The target is the CRISPR-associated endoribonuclease Cas2 from Burkholderiales.

Target sequence: MSQHATAQWLVTYDIADPRRLSRLFKYLKKNGVPVQYSVFLVEASAIRMAAMMVQIDSIIHPQADDVRAYCLPDTLWQATLGKSILPADTLPGNDFLLR

Starting binder sequence: HLSKRLLLLLLKMIAALDVYIEYKEHPEEVELEANLEAAEEKAAEKVEGEEEISEEDREQIAATLEMVHADMAKMSAEELRAHRAENMAILNAQ

Predicted structure:
């Protein structure tokens, strides 16, 4: 079977209720890796991400909660400061700040 | 409970999957662009209160479908059927 164009996504959230937060976190852990507080890295095709966003909609409160998905480019520029919780090779691209 | 905008997206994705499955199996018999437009418009008729969806949300749905269509174009009929089954399961769980 041919490999389809999967991409890397940053899924970010701000959930107002602890019970919904717990449900969302549990769902995202099945589908990706937590890379920073309220941010997951998810590998998925666009169609799979769209299906995930539909599933996430069933978990969240539309007037209180915020969930966003950003498709990362293949050549991602990134920079980090302070304490890093992100393993060096978690995101695509190079860290231009030497440690 | 799905919001109206996400129900619209889900139904349009299922409709588009059906069109692409037929296209992969019978490419000479399917006018892809026209069939997608017609099928997605028919899917929209199933959403109660669809006219209340904001123009901003409609633009986001269209942009998402454009990316999703690009994925579908690269998939086999078998892969498309798998995604269709997944999306139908999401719909039926509502």
């Amino acid at each position: 079977m041919s490999q389809h164009a999967t991409a890397q996504w940053l899924v970010t959230y701000d959930i107002a209720d602890p019970r919904r937060l717990s449900r969302l976190f549990k769902y995202l852990k099945k589908n990706g890796v937590p890379v920073q507080y309220s941010v997951f890295l998810v590998e998925a095709s666009a169609i799979r991400m769209a299906a995930m966003m539909v599933q996430i909609d069933s978990i969240i409160h539309p007037q209180a909660d915020d969930v966003r998905a950003y498709c990362l480019p293949d050549t991602l520029w990134q920079a980090t400061l302070g304490k890093s919780i992100l393993p060096a090779d978690t995101l695509p691209g190079n860290d231009f700040l030497l440690r | 409970h799905l919001s109206k905008r996400l129900l619209l997206l889900l139904l349009k994705m299922i409709a588009a999957l059906d069109v692409y499955i037929e296209y992969k199996e019978h490419p000479e018999e399917v006018e892809l662009e026209a069939n997608l437009e017609a099928a997605e418009e028919k899917a929209a008729e199933k959403v109660e209160g669809e006219e209340e969806i904001s123009e901003e949300d409609r633009e986001q749905i269209a942009a998402t479908l454009e990316m999703v269509h690009a994925d579908m174009a690269k998939m086999s009929a078998e892969e498309l059927r798998a995604h269709r089954a997944e999306n139908m399961a999401i719909l039926n769980a509502q």

All structures and binding outcomes described here come from computation, not measurement.

The first candidate carries L2Q, and predicted affinity is essentially unchanged. Binder L2, in the N-terminal loop, rests against target V54 and D57, whereas the glutamine cannot be placed reliably, so no structural explanation is available. The starting design remains the incumbent.

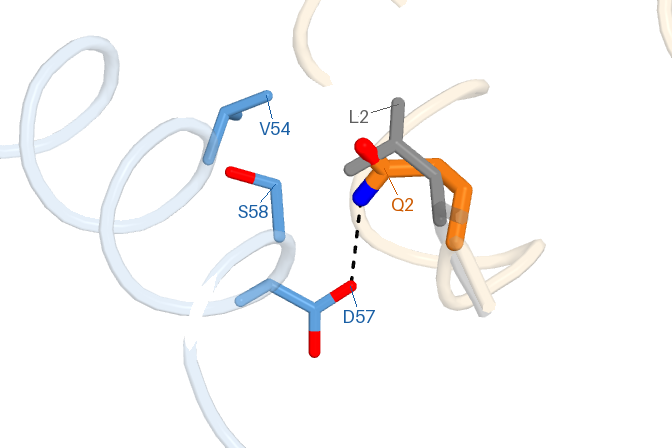
L2Q near target V54, D57 and S58, with the old side chain in gray, the new one in orange and target residues in blue. The close-ups each come from a single predicted structure, whose polar contacts are dashed; only those that persist from model to model count as bonds in the text.

D71E and K74E, both in binder helix 3, are together predicted to stabilize the complex. Like the aspartate, E71 hydrogen-bonds to the backbone of target A46 and I47, but its side chain lies against S45 and A46 instead of A46 and I47. These residues sit at the start of a target helix, where exposed backbone NH groups typically suit a carboxylate. Binder K74 only grazes target S2, H4 and A5, and E74 makes no lasting contact. Elsewhere, binder V68 reaches target A46 and binder I90 reaches target V54. Neither mutation can be credited alone, and both enter the new incumbent.

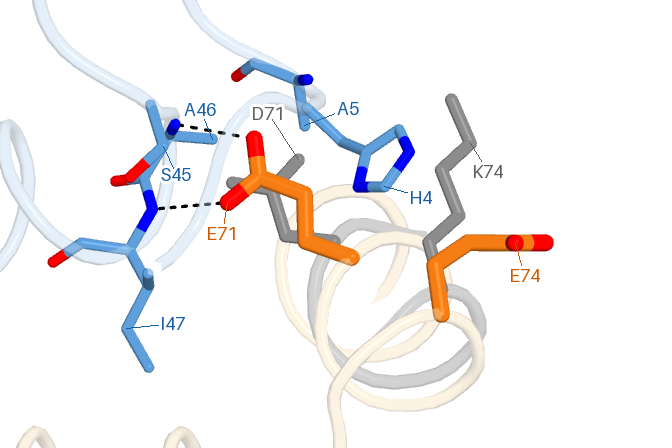
D71E and K74E with target H4, A5, S45, A46 and I47.

With M13L in helix 1 and E79D in helix 4, predicted affinity decreases. Binder M13 sits against target A50, which the leucine hardly reaches, and D79 gives up the glutamate's contact with target S2. Both side chains are shorter, and either loss of reach could be responsible. The pair is discarded.

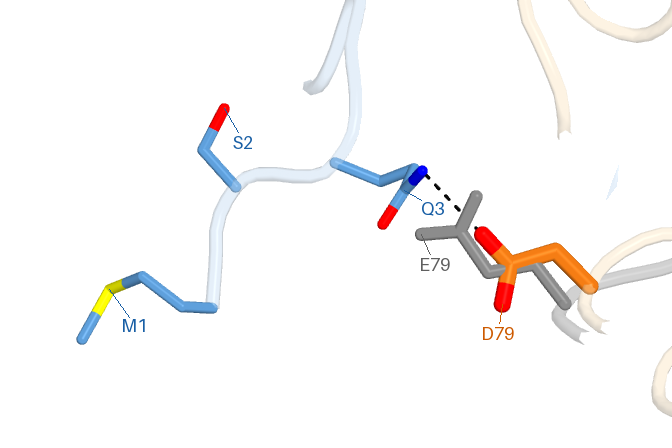
E79D with target M1, S2 and Q3.

M75F, in the loop between binder helices 3 and 4, scores below the incumbent. The methionine only brushes target I47, while the ring lies against H4, A5, S45 and I47. Binder H83 gains a hydrogen bond to target S45, but binder L2 loses target D57 and S58, and binder S3 loses a hydrogen bond to D57. The added contacts bring no net benefit here, and M75 stays.

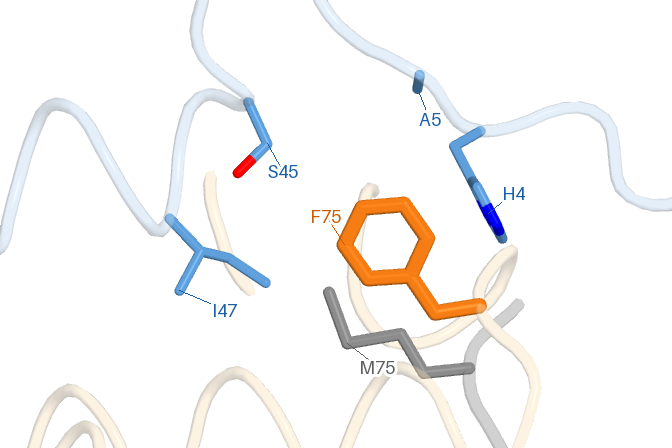
M75F with target H4, A5, S45 and I47.

L6G, in helix 1, produces a large increase in predicted affinity. The leucine presses against target V54 and D57, which the glycine scarcely meets. Binder L9 now settles onto V54, while binder I90 leaves it. Glycine usually costs helix stability, so the gain suggests that the leucine crowds the interface and that removing it lets helix 1 seat better. This candidate becomes the incumbent.

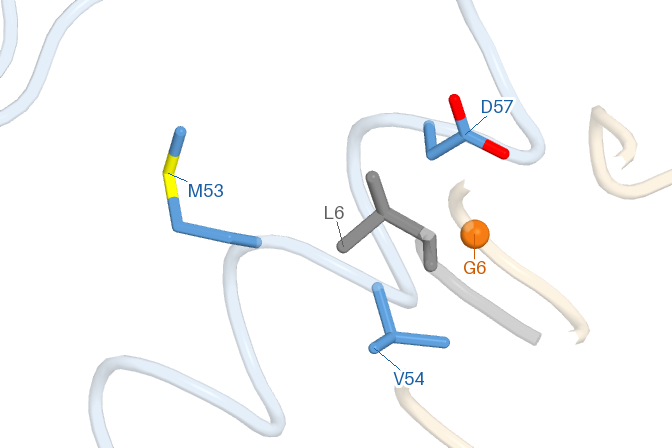
L6G with target M53, V54 and D57.

The candidate combining L9H and M75R scores far below the incumbent. Binder H9 still contacts target V54, but offers a polar ring to a hydrophobic side chain better suited to leucine. Binder R75 skims target H4, A5, S45 and I47, placing a charge near I47 without a firm partner. Either change may be costly, and neither is kept.

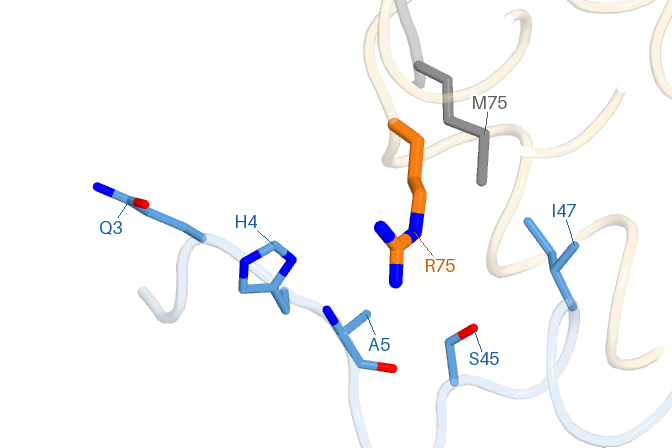
M75R with target Q3, H4, A5, S45 and I47.

E71N with E79Y is predicted to destabilize the complex. Binder N71 keeps the hydrogen bond to the backbone of target I47 but loses the one to A46, along with the negative charge. Binder Y79 makes fuller contact with target H4 than the glutamate does. Poorer capping of the target helix is a plausible cause, although the mutations are not separated. Both are dropped.

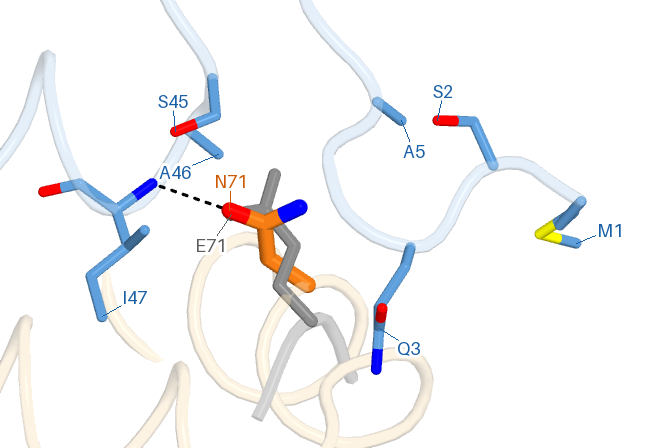
E71N with target A5, S45, A46 and I47.

L10M leaves predicted affinity about level. Binder L10, in helix 1, contacts target V54, and the similarly hydrophobic methionine covers both V54 and A51. Meanwhile binder L2 slips off target D57 and S58, and binder S3 loses its backbone hydrogen bond to D57. The incumbent stands.

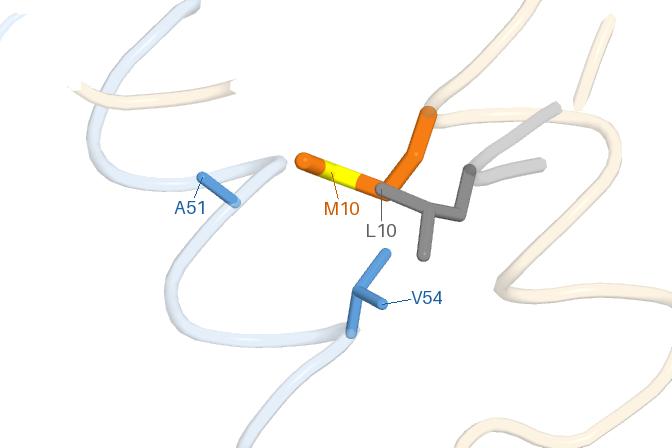
L10M with target A51 and V54.

The M75H candidate scores on a par with the incumbent. The histidine approaches target H4 and I47 only loosely, much as the methionine does I47. Binder E71 adds a hydrogen bond to target S45 and a contact with I47, while the same contacts of binder L2 and S3 disappear. The mutation is not adopted.

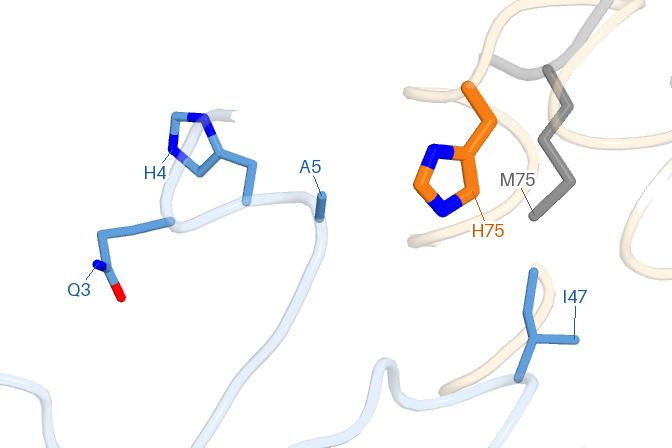
M75H with target Q3, H4, A5 and I47.

Predicted affinity decreases sharply with L17V and E79K. Binder L17, in helix 1, and E79 make marginal contact with target I47 and H4, respectively. Neither replacement engages the target consistently, and binder I90 loses target A51. These small losses hardly explain so large a drop. Valine's poor fit in helices or the charge reversal may contribute, and the pair is rejected.

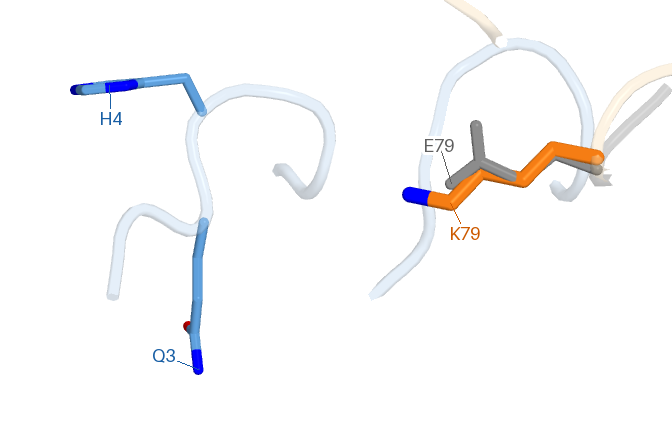
E79K with target Q3 and H4.

E71H is predicted to destabilize the complex strongly. The histidine retains contact with target A46, but the hydrogen bonds to the A46 and I47 backbone are gone. Binder H83 bonds to target S45, and binder L2 and S3 again lose contacts. As a lone mutation, this supports the inference that capping by the carboxylate matters. E71 is retained.

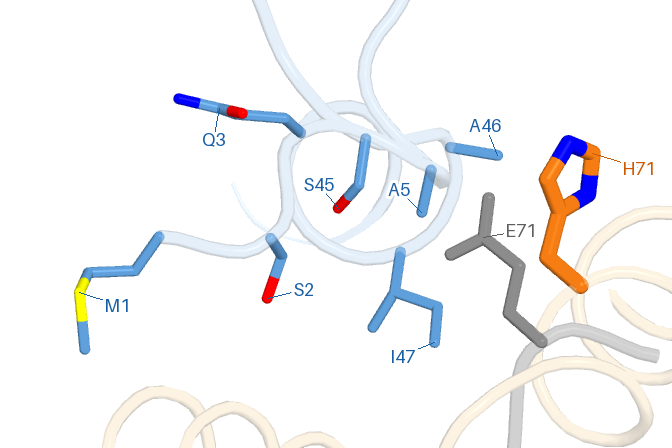
E71H with target A5, S45, A46 and I47.

Q94H, at the binder's C-terminus, has no appreciable effect on predicted affinity. Glutamine and histidine alike only graze target S58. The contacts of binder L2 and S3 lapse even with this distant mutation, which suggests that they are loosely held and explain little about outcomes. The incumbent is unchanged.

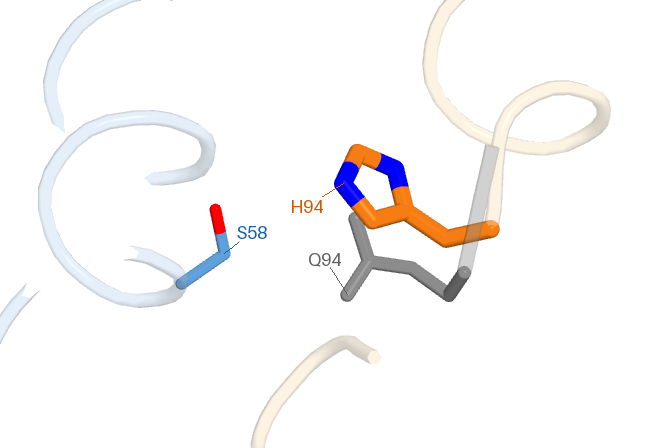
Q94H with target S58.

E74G scores level with the incumbent. Binder E74 lightly brushes target S2 and H4, and the glycine just S2. Since this side chain appears dispensable, the earlier gain from D71E and K74E probably does not rest on an E74 contact, though removal of the lysine could still matter. E74 stays.

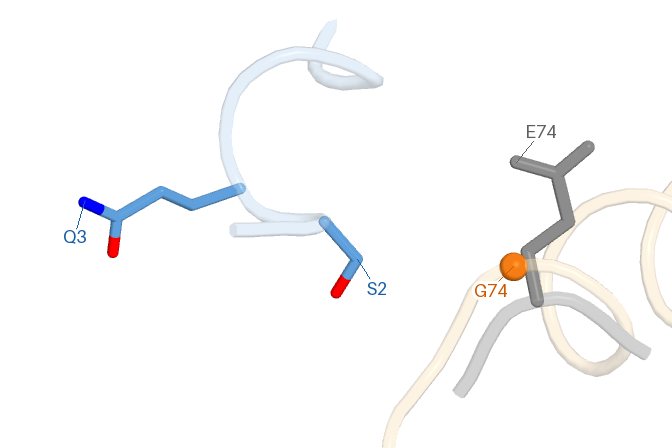
E74G with target S2 and Q3.

With E71R, predicted affinity falls steeply. The arginine hydrogen-bonds to the backbone of target A5 instead of A46 and I47, and lies against A5 and I47. A positive group is a poor match for the start of a helix, and the new bond apparently does not replace the cap. The candidate is set aside.

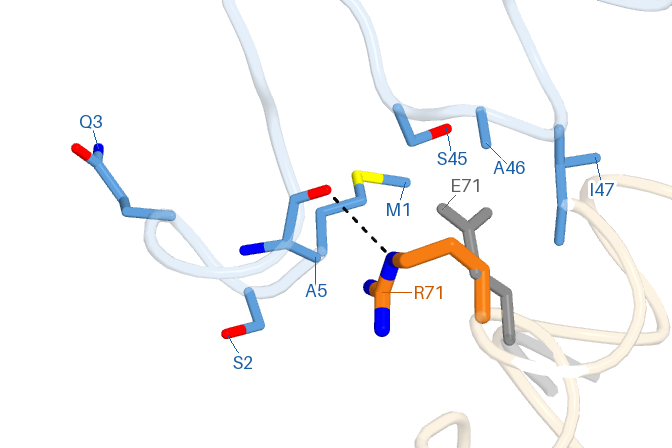
E71R with target A5, S45, A46 and I47.

M13Y scores far below the incumbent. Binder M13 lies against target A50, whereas the tyrosine's position is too uncertain to interpret. A rigid, bulky ring may not fit where a flexible methionine does, but no contact confirms this. M13 is kept.

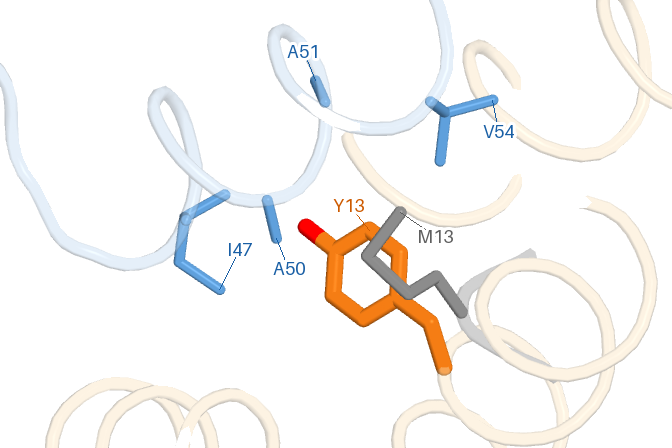
M13Y with target I47, A50, A51 and V54.

E71R paired with E79S leaves predicted affinity roughly unchanged. Binder R71 contacts target A5, A46 and I47 without the capping hydrogen bonds, and S79 loses the glutamate's faint contact with target H4. Binder M13 gains target A51, and binder H83 bonds to target S45. Compared with E71R alone, E79S seems to offset the penalty, for reasons the contacts leave unclear. The cap is therefore not indispensable in every setting. The incumbent holds.

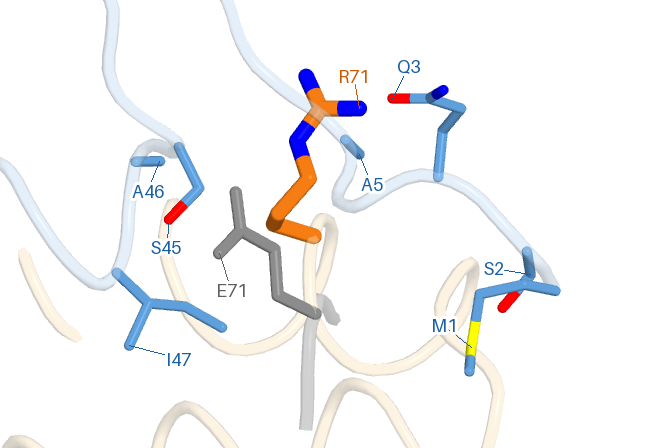
E71R with target A5, S45, A46 and I47.

M75F, now on the incumbent containing G6, is predicted to stabilize the complex. The ring rests on target S45 and I47, turning a glancing methionine contact into fuller hydrophobic cover, this time without lying against H4 and A5. Binder M13 gains target A51 and binder H83 bonds to target S45, while the loose contacts of binder L2 and S3 lapse again. Only L6G distinguishes this candidate from the earlier M75F, suggesting that the ring's benefit depends on how helix 1 sits. The mutation is adopted.

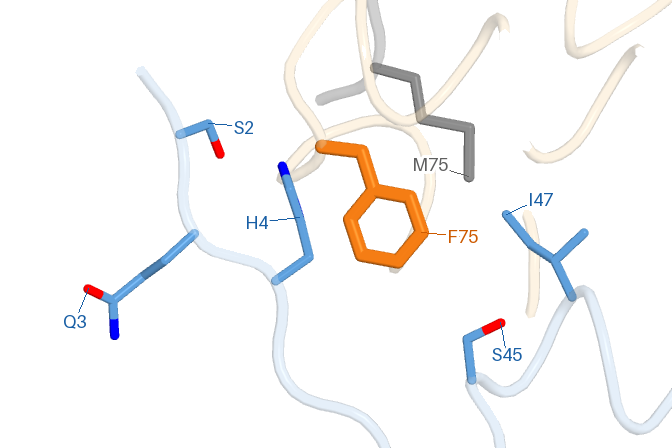
M75F with target S2, Q3, H4, S45 and I47.

This candidate is the best overall. It carries L6G, D71E, K74E and M75F, scores far above the starting design, and has a confidently modelled interface.

Final binder sequence: HLSKRGLLLLLKMIAALDVYIEYKEHPEEVELEANLEAAEEKAAEKVEGEEEISEEDREQIAATLEMVHAEMAEFSAEELRAHRAENMAILNAQ

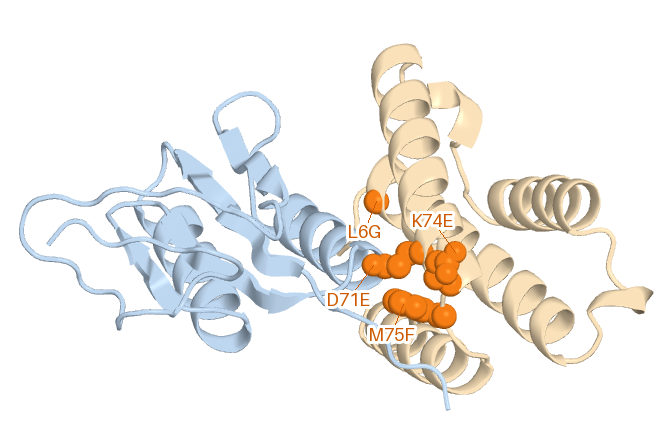
The final complex, with the target in pale blue, the binder in pale orange and side chains that differ from the start as orange spheres.

The predictions favor a binder that covers the target helix from A46 to S58 and caps its start. Glutamate at binder position 71 accepts hydrogen bonds from the backbone of target A46 and I47. Around it, hydrophobic binder residues M67, V68, M72 and F75 enclose those two side chains, with phenylalanine favored only alongside G6. Further along, binder M13 covers target A50 and A51 and binder L9 covers V54, while position 6 does better as glycine than as leucine. Polar contacts complete the modelled interface, though their contributions are untested: binder E86 pairs with target R48, binder R5 and S3 with target D57, and binder H83 with target S45.

The predictions disfavor tyrosine at binder position 13 and histidine or arginine as a lone change at 71. L9H, M13L, L17V, E71N and M75R also warrant caution, although each appears only within a pair that scores lower. Binder positions 2, 10, 74 and 94 tolerate the substitutions tried. Extra contacts alone do not reliably raise predicted affinity, and a mutation rejected on one background can be favored on another.